User: A lone tryptophan sits in a strand near the C-terminus of this target, a bacterial nucleotidyltransferase domain-containing protein. The site around it combines strands, helices and loops, and the binder is a 116-residue nanobody.

Target: MNNIKNINKYLKSAKHIRTINDLKRFLKDYFKGTDVKIYLFGSRARGDNSIYSDIDLAVKSDEDIKEKISLLTEILEESYLPYKVDIVDLKNNSYLEEIVKKEGIRWI

Starting nanobody: QLQLVESGGGLVQAGGSMRLSCAASGTGSIIVMGWHRQAPGKQRELVAKIQDETTYYDDSVKGRFTISRDNTKNTVYLQMNSLKVEDTAVYYCAAVADDPDALWYWGQGTQVTVSS

Backbone model:
């Protein structure tokens, strides 16, 4: 029940996600009230990206957020954002943690 | 658009200290500020950055360099202690504005020369 209502609400909201700033604002609302932290990494975080580069996001939480991330991926696939968004969980990923420590820019 | 103006570089003896400053002006909120450096014949490398209260330092400068930020002046500082000849480089201030593309902005650079 709540998942179905939430999915429809967020799929409707996906139509308003067209730019990187739209994405950042959506993510702040989507994870509101959670302990989730989100870091941009990769070429956009380093400043050596092309205009078409993927948006690489690392997420960190002490909570189980697998279902929230899965839903987020579906929402972004329905958006008008012209970039691929790669979302990777930092939990138990020491390699990515080192990358994010160096180059990461916190979004949330 | 952001403009970044560095100051504080120059010549210093090994073992000495130096403080770099970078003032940002322009539109938008600044979310990240930092310092990169480029030694002759080498690629530019990240030295230190600060976002809110979180800092990062390259391993080569940990314990010797301190980054700090004065948000009331939109100014970032790099305190460099126990300077070594290998710290000789052009130091660039860098910032990411909270604007549509999270675009990095760069200063003109300031030379730091450490003599033995």
């Amino acid at each position: 029940m709540n998942n179905i209502k939430n999915i429809n609400k967020y799929l409707k909201s996906a139509k308003h996600i067209r730019t990187i700033n739209d994405l950042k604002r959506f993510l702040k609302d989507y994870f509101k009230g959670t302990d989730v932290k989100i870091y941009l990494f990769g070429s956009r975080a380093r400043g050596d990206n092309s205009i078409y580069s993927d948006i690489d996001l690392a997420v960190k939480s002490d909570e189980d957020i697998k279902e929230k991330i899965s839903l987020l991926t579906e929402i972004l696939e329905e958006s008008y954002l012209p970039y691929k968004v790669d979302i990777v969980d930092l939990k138990n990923n020491s390699y990515l943690e080192e990358i994010v420590k160096k180059e990461g820019i916190r979004w949330i | 658009q952001l403009q970044l103006v560095e100051s504080g570089g120059g010549l210093v003896q090994a073992g000495g200290s130096m403080r770099l400053s970078c003032a940002a002006s322009g539109t938008g909120s600044i979310i990240v500020m930092g310092w990169h450096r480029q030694a002759p014949g080498k690629q530019r490398e990240l030295v230190a950055k600060i976002q809110d209260e979180t800092t990062y330092y390259d391993d080569s400068v940990k314990g010797r360099f301190t980054i700090s930020r004065d948000n009331t002046k939109n100014t970032v500082y790099l305190q460099m202690n126990s300077l070594k000849v290998e710290d000789t480089a052009v130091y660039y201030c860098a910032a990411v504005a909270d604007d549509p593309d999270a675009l990095w902005y760069w200063g003109q650079g300031t030379q730091v020369t450490v003599s033995s």

How do they meet?

Reply: Every structure and binding effect here is computed rather than measured. Numbering runs sequentially along each chain, without an antibody scheme.

In the binder's CDR1, Val32 rests on target Ile105. In CDR2, Lys49 hydrogen-bonds to the target backbone at Lys102, Glu103 and Gly104, Gln51 meets target Arg106, and Tyr56 lies against target Lys101 and Lys102. In CDR3, Asp98 forms a salt bridge with target Lys24, while Trp104 hydrogen-bonds to the backbone of target Ala45 and touches target Arg46, Gly47 and Ile105.

Each swap changes the binder and is judged against the parent, the best design so far.

User: Does the p.Gln51Thr variant bind less or more avidly than the parent?

Reply: Far less avidly, by prediction. Gln51 lies against target Arg106 and hydrogen-bonds to its backbone, whereas the threonine variant has no reliably modelled pose. Threonine is polar too, but may be too short to reach that strand.

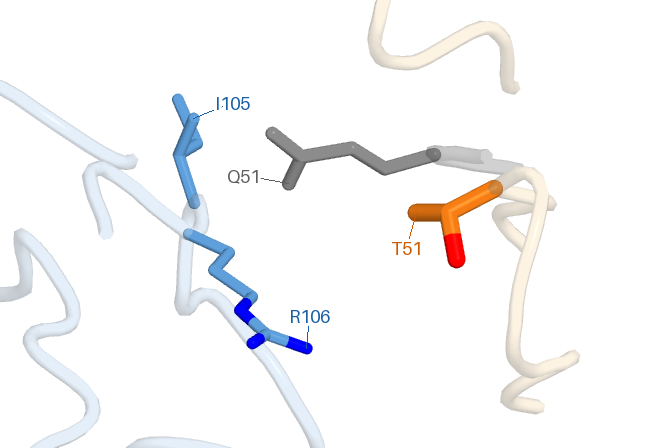
The p.Gln51Thr swap, with the old side chain gray, the new one orange, and target Ile105 and Arg106 blue. Only one of the repeated predictions is pictured each time, with dashes for its possible hydrogen bonds; the text goes by what most predictions agree on, which may be fewer bonds.

User: Does p.Tyr56Val give better affinity than the parent has?

Reply: No, predicted affinity is about equal, so the parent stays. Valine keeps the tyrosine's contact with target Lys102 but loses target Lys101, and binder Lys49 drops its bond to the backbone of target Lys102. Those lost contacts seem to contribute little.

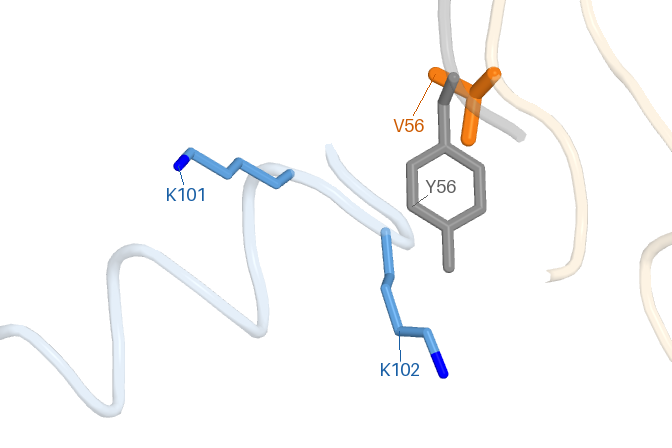
The p.Tyr56Val swap beside target Lys101 and Lys102.

User: Report the expected binding outcome of p.Gln51Trp.

Reply: Likely much impaired relative to the parent. Glutamine's bond to the backbone of target Arg106 gives way to an uncertain placement. A bulky, rigid indole probably cannot present its hydrogen-bond donor where the amide does.

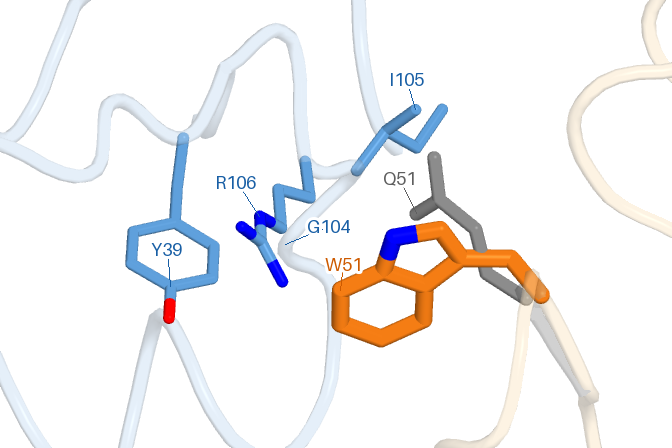
The p.Gln51Trp variant laid onto the parent's pose, with target Tyr39, Gly104, Ile105 and Arg106.

User: Would p.Tyr56Glu make a stronger or a weaker candidate?

Reply: Weaker, the prediction suggests. Tyrosine leans on target Lys101 and Lys102, and although an acid might look suited to lysines, no dependable pose emerges. Since valine is tolerated, this position may prefer nonpolar contact with a lysine's carbon chain.

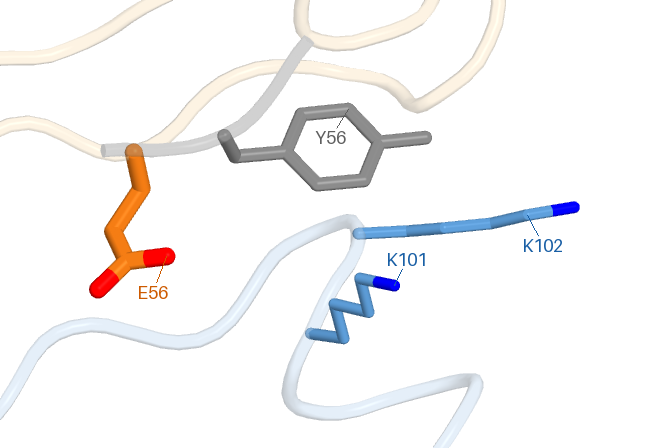
The p.Tyr56Glu swap beside target Lys101 and Lys102.

User: Would p.Gln51Phe be preferred over the parent for engaging the target?

Reply: No, the parent is predicted to bind far better. The variant cannot be placed with confidence. A phenyl ring has no way to replace glutamine's hydrogen bond to target Arg106, which may account for the loss.

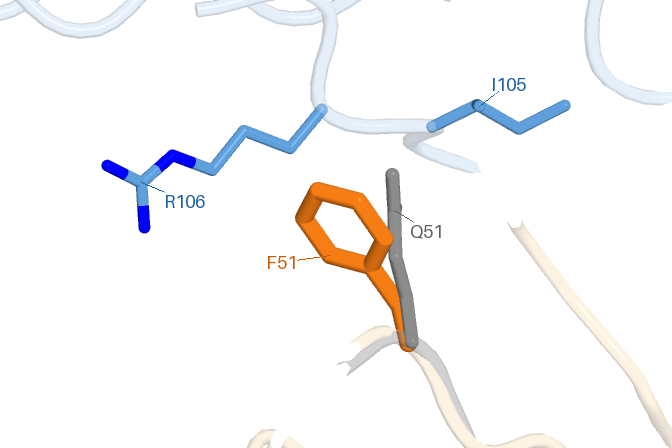
The p.Gln51Phe variant laid onto the parent's pose, with target Ile105 and Arg106.

User: Does the p.Gln51Lys variant bind less or more avidly?

Reply: Far less avidly, as modelled, and its position on the target is unresolved. Lysine can donate hydrogen bonds, but it is longer than glutamine and would bring positive charge near target Arg106, so it seems a poor substitute for the neutral amide.

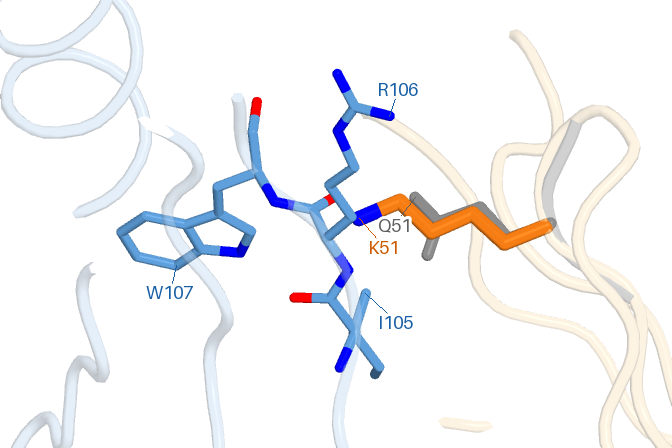
The p.Gln51Lys variant laid onto the parent's pose, with target Ile105, Arg106 and Trp107.

User: Does p.Ala102Leu give this binder better affinity?

Reply: Yes, far better predicted affinity, and this variant becomes the parent. Ala102 in CDR3 makes no lasting contact, while leucine reaches target Ile20 and Asn21 on a helix and Trp107, the lone tryptophan. It probably buries nonpolar surface that alanine is too small to cover.

Nearby, binder Asp98 trades its salt bridge with target Lys24 for a hydrogen bond to target Asn21. Binder Pro100 gains packing and a backbone hydrogen bond with target Thr19.

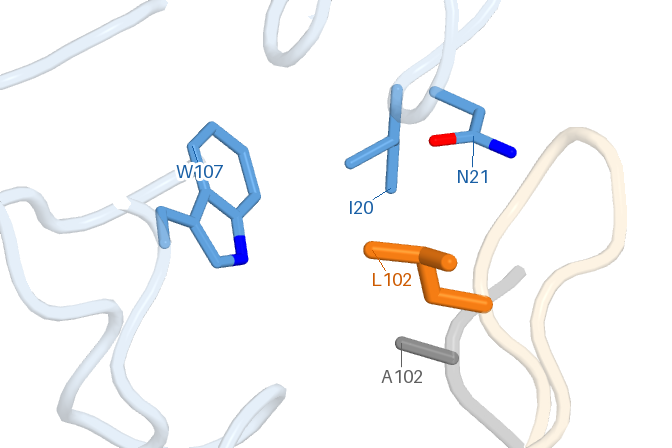
The p.Ala102Leu swap with target Ile20, Asn21 and Trp107.

User: What binding outcome is expected for p.Gln51Met?

Reply: Likely much impaired relative to the new parent, with no trustworthy pose. Methionine resembles glutamine in size and flexibility but lacks the amide that bonds to the backbone of target Arg106. Filling the space is apparently not enough.

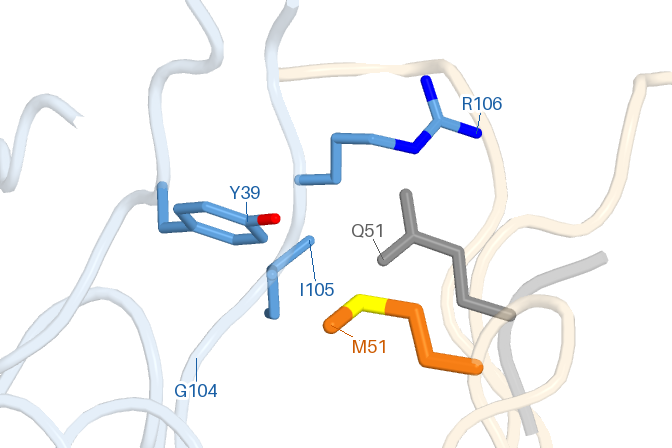
The p.Gln51Met swap with target Tyr39, Gly104, Ile105 and Arg106.

User: Would p.Val96Ile make a stronger or a weaker candidate?

Reply: Neither; it is predicted to be about equivalent, and the parent stays. Both side chains only graze target Ile105 from CDR3, so one extra carbon seems to add little reach. Binder Lys49 loses its bond to the backbone of target Lys102 at no evident cost.

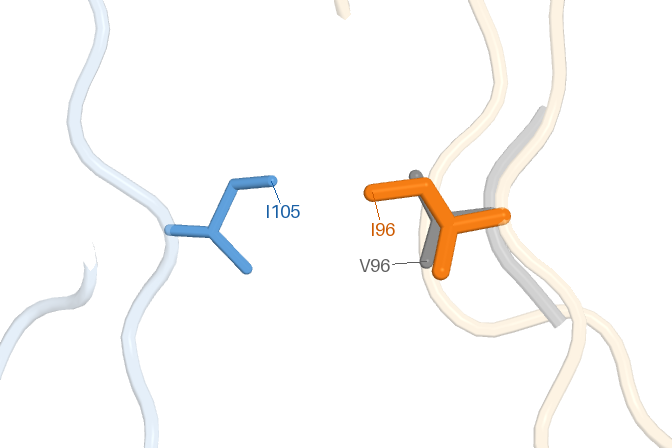
The p.Val96Ile swap near target Ile105.

User: Would p.Val96Phe be preferred over the parent?

Reply: Yes, it is predicted to bind better, and Phe96 is carried forward with Leu102. Where valine only brushes target Ile105, the ring settles against both that residue and target Leu40, plausibly closing a gap over these nonpolar strand residues.

Binder Ile31 also gains contact with target Ile105, and binder Asp98 regains its salt bridge to target Lys24 while its hydrogen bond moves from target Asn21 to Trp107. The bonds from binder Lys49 to target Lys102 and from binder Pro100 to target Thr19 disappear.

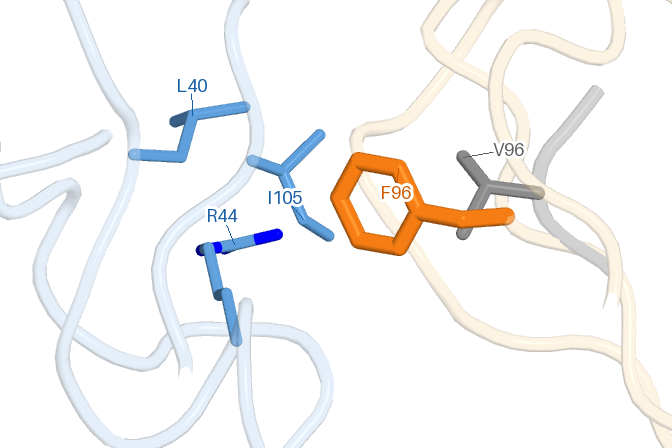
The p.Val96Phe swap with target Leu40, Arg44 and Ile105.

User: Does the p.Val32Trp variant bind less or more avidly than this parent?

Reply: Far less avidly, by prediction. Either side chain touches target Ile105, but with tryptophan, binder Ile31 leaves that residue and binder Asp98 loses its bond and packing with target Trp107. Binder Lys49 regains its bond to target Lys102 and binder Trp104 adds packing with target Ala45 and Arg46, without compensating. The large ring may nudge the binder out of its close fit.

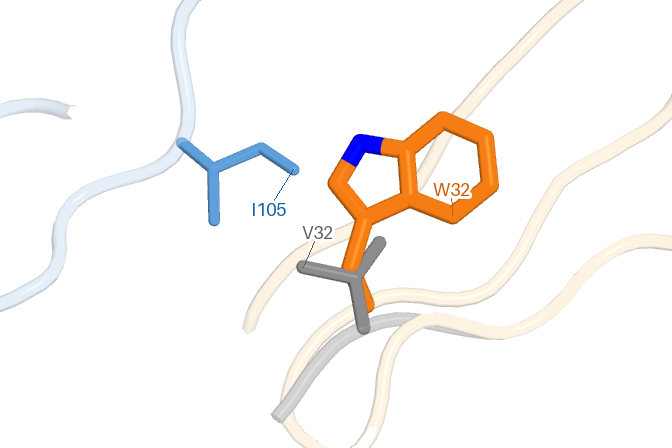
The p.Val32Trp swap beside target Ile105.

User: Does p.Leu102Asp give better affinity than the parent has?

Reply: No, poorer predicted affinity. In this parent, Leu102 nestles among target Ile20, Leu40, Ile55 and Trp107, and its backbone bonds to target Arg44. Aspartate exchanges all that for a salt bridge with target Lys24, which binder Asp98 loses along with its bond to target Trp107. Other contacts shift both ways, but leaving the hydrophobic pocket unfilled is the likely cost.

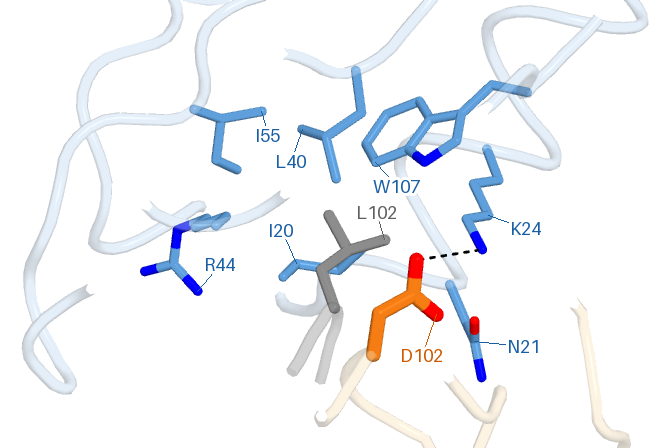
The p.Leu102Asp swap among target Ile20, Lys24, Leu40, Arg44, Ile55 and Trp107.

User: Report the expected binding outcome of p.Leu102Asn.

Reply: Likely impaired relative to the parent. Asparagine still touches target Ile20 and hydrogen-bonds to target Asn21, but gives up leucine's contacts with target Leu40, Arg44, Ile55 and Trp107. Binder Asp98 also parts from target Trp107. Since a neutral polar residue falls short too, the pocket appears to need nonpolar bulk.

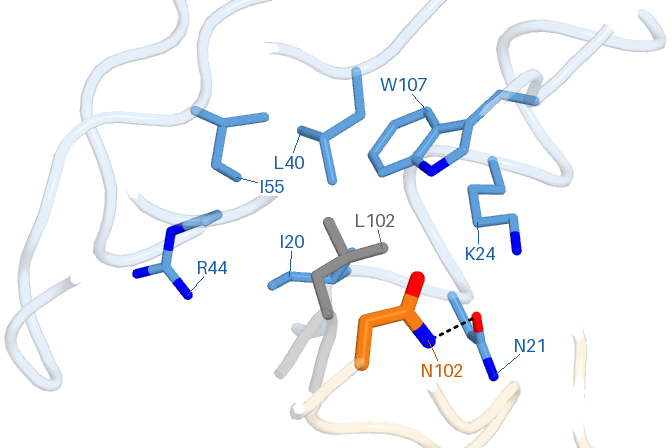
The p.Leu102Asn swap among target Ile20, Asn21, Leu40, Arg44, Ile55 and Trp107.

User: On the current parent, would p.Gln51Phe make a stronger or a weaker candidate?

Reply: Much weaker, according to the prediction. Removing the amide that bonds to target Arg106 again leaves no convincing pose. The added CDR3 packing does not seem to make that bond dispensable.

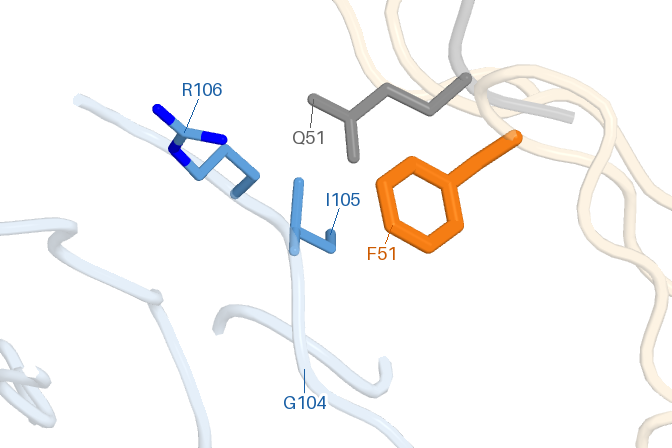
The p.Gln51Phe swap with target Gly104, Ile105 and Arg106.

User: Would p.Asp98Glu be preferred for engaging the target?

Reply: No; neither is predicted to bind better, so Asp98 stays. Glutamate keeps the salt bridge with target Lys24 and the hydrogen bond to target Trp107, losing only the packing against that tryptophan. The carboxylate seems to work at either length.

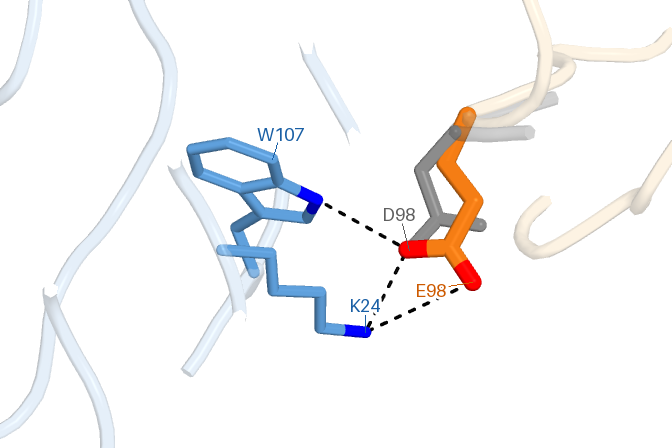
The p.Asp98Glu swap with target Lys24 and Trp107.

User: Does the p.Phe96Trp variant bind less or more avidly?

Reply: Less avidly, as computed. Tryptophan keeps phenylalanine's contacts with target Leu40 and Ile105 and adds target Trp107, and binder Lys49 recovers its bond to target Lys102. However, binder Ile31 comes off target Ile105, binder Asp98 stops packing against target Trp107, and binder Asp99 loses its bond to target Asn21. The larger ring may gain its contact by displacing its neighbors.

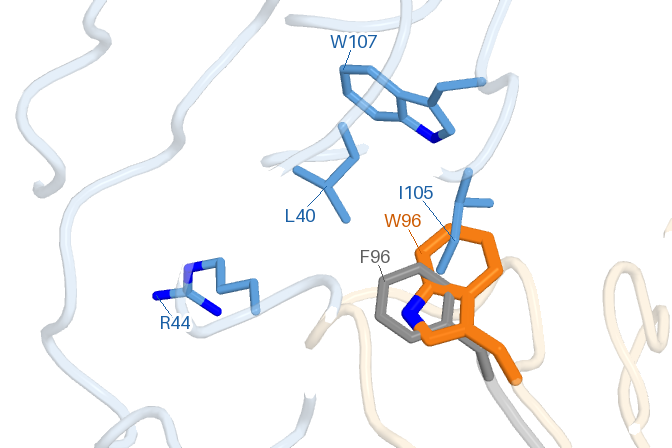
The p.Phe96Trp swap with target Leu40, Arg44, Ile105 and Trp107.

User: Does p.Asp99Ile give this binder better affinity?

Reply: Yes, better predicted affinity, making this variant the parent. Asp99 in CDR3 hydrogen-bonds to target Asn21, whereas isoleucine lies against both Ile20 and Asn21 on the target helix. Covering that surface is probably worth more than a polar bond for which water competes. Binder Gln51 stops packing against target Arg106 but keeps the hydrogen bond to its backbone.

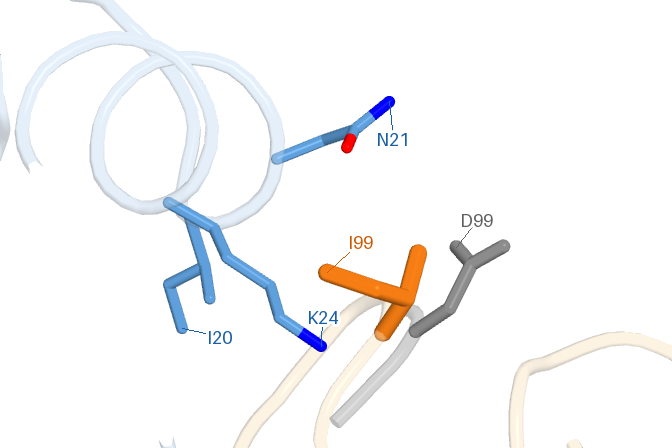
The p.Asp99Ile swap with target Ile20, Asn21 and Lys24.

User: What binding outcome is expected for p.Pro100Ile?

Reply: Likely impaired relative to the parent. Both residues merely skim target Ile20, so direct contact does not explain it. Next door, binder Ile99 loses target Ile20 and Asn21, and the backbone of binder Asp101 loses its bond to target Arg44, although binder Gln51 regains packing with target Arg106. Proline's rigid ring may hold CDR3 in the shape its neighbors need.

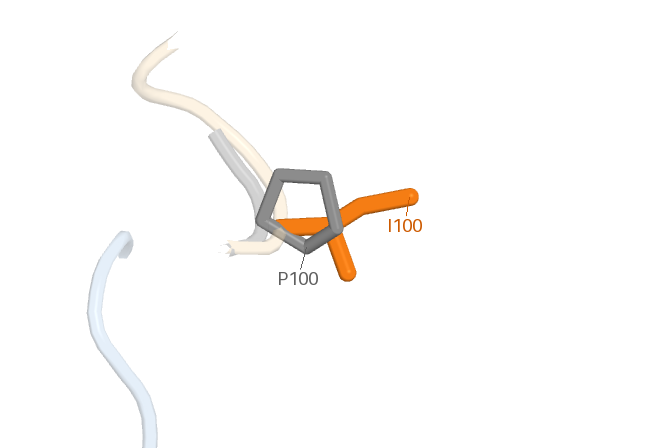
The p.Pro100Ile swap, with no target residue close enough to be drawn.

User: Which design is best overall?

Reply: The one carrying p.Ala102Leu, p.Val96Phe and p.Asp99Ile. It is predicted to bind far better than the start, and its interface is modelled with confidence.

Final nanobody: QLQLVESGGGLVQAGGSMRLSCAASGTGSIIVMGWHRQAPGKQRELVAKIQDETTYYDDSVKGRFTISRDNTKNTVYLQMNSLKVEDTAVYYCAAFADIPDLLWYWGQGTQVTVSS

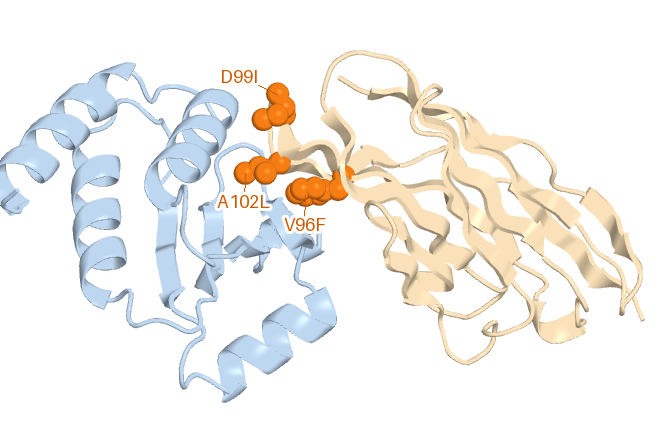
The whole final complex, with the target pale blue, the binder pale orange, and side chains that differ from the start as orange spheres.

User: What does this target want from a binder?

Reply: The predictions favor well-sized hydrophobic side chains in CDR3. Binder Leu102 fills the pocket formed by target Ile20, Leu40, Ile55 and Trp107, binder Phe96 covers target Leu40 and Ile105, and binder Ile99 rests on target Ile20 and Asn21.

They also favor particular polar partners: binder Gln51 for the backbone of target Arg106, where every replacement tried fares far worse, and either aspartate or glutamate at binder position 98 for target Lys24 and Trp107. Binder Ile31, Val32 and Trp104 gather around target Ile105, and the CDR3 backbone bonds to target Arg44.

In the binder, the predictions argue against replacing Gln51 or Pro100, putting a tiny or polar residue at 102, placing glutamate at 56, or enlarging 32 or 96 to tryptophan.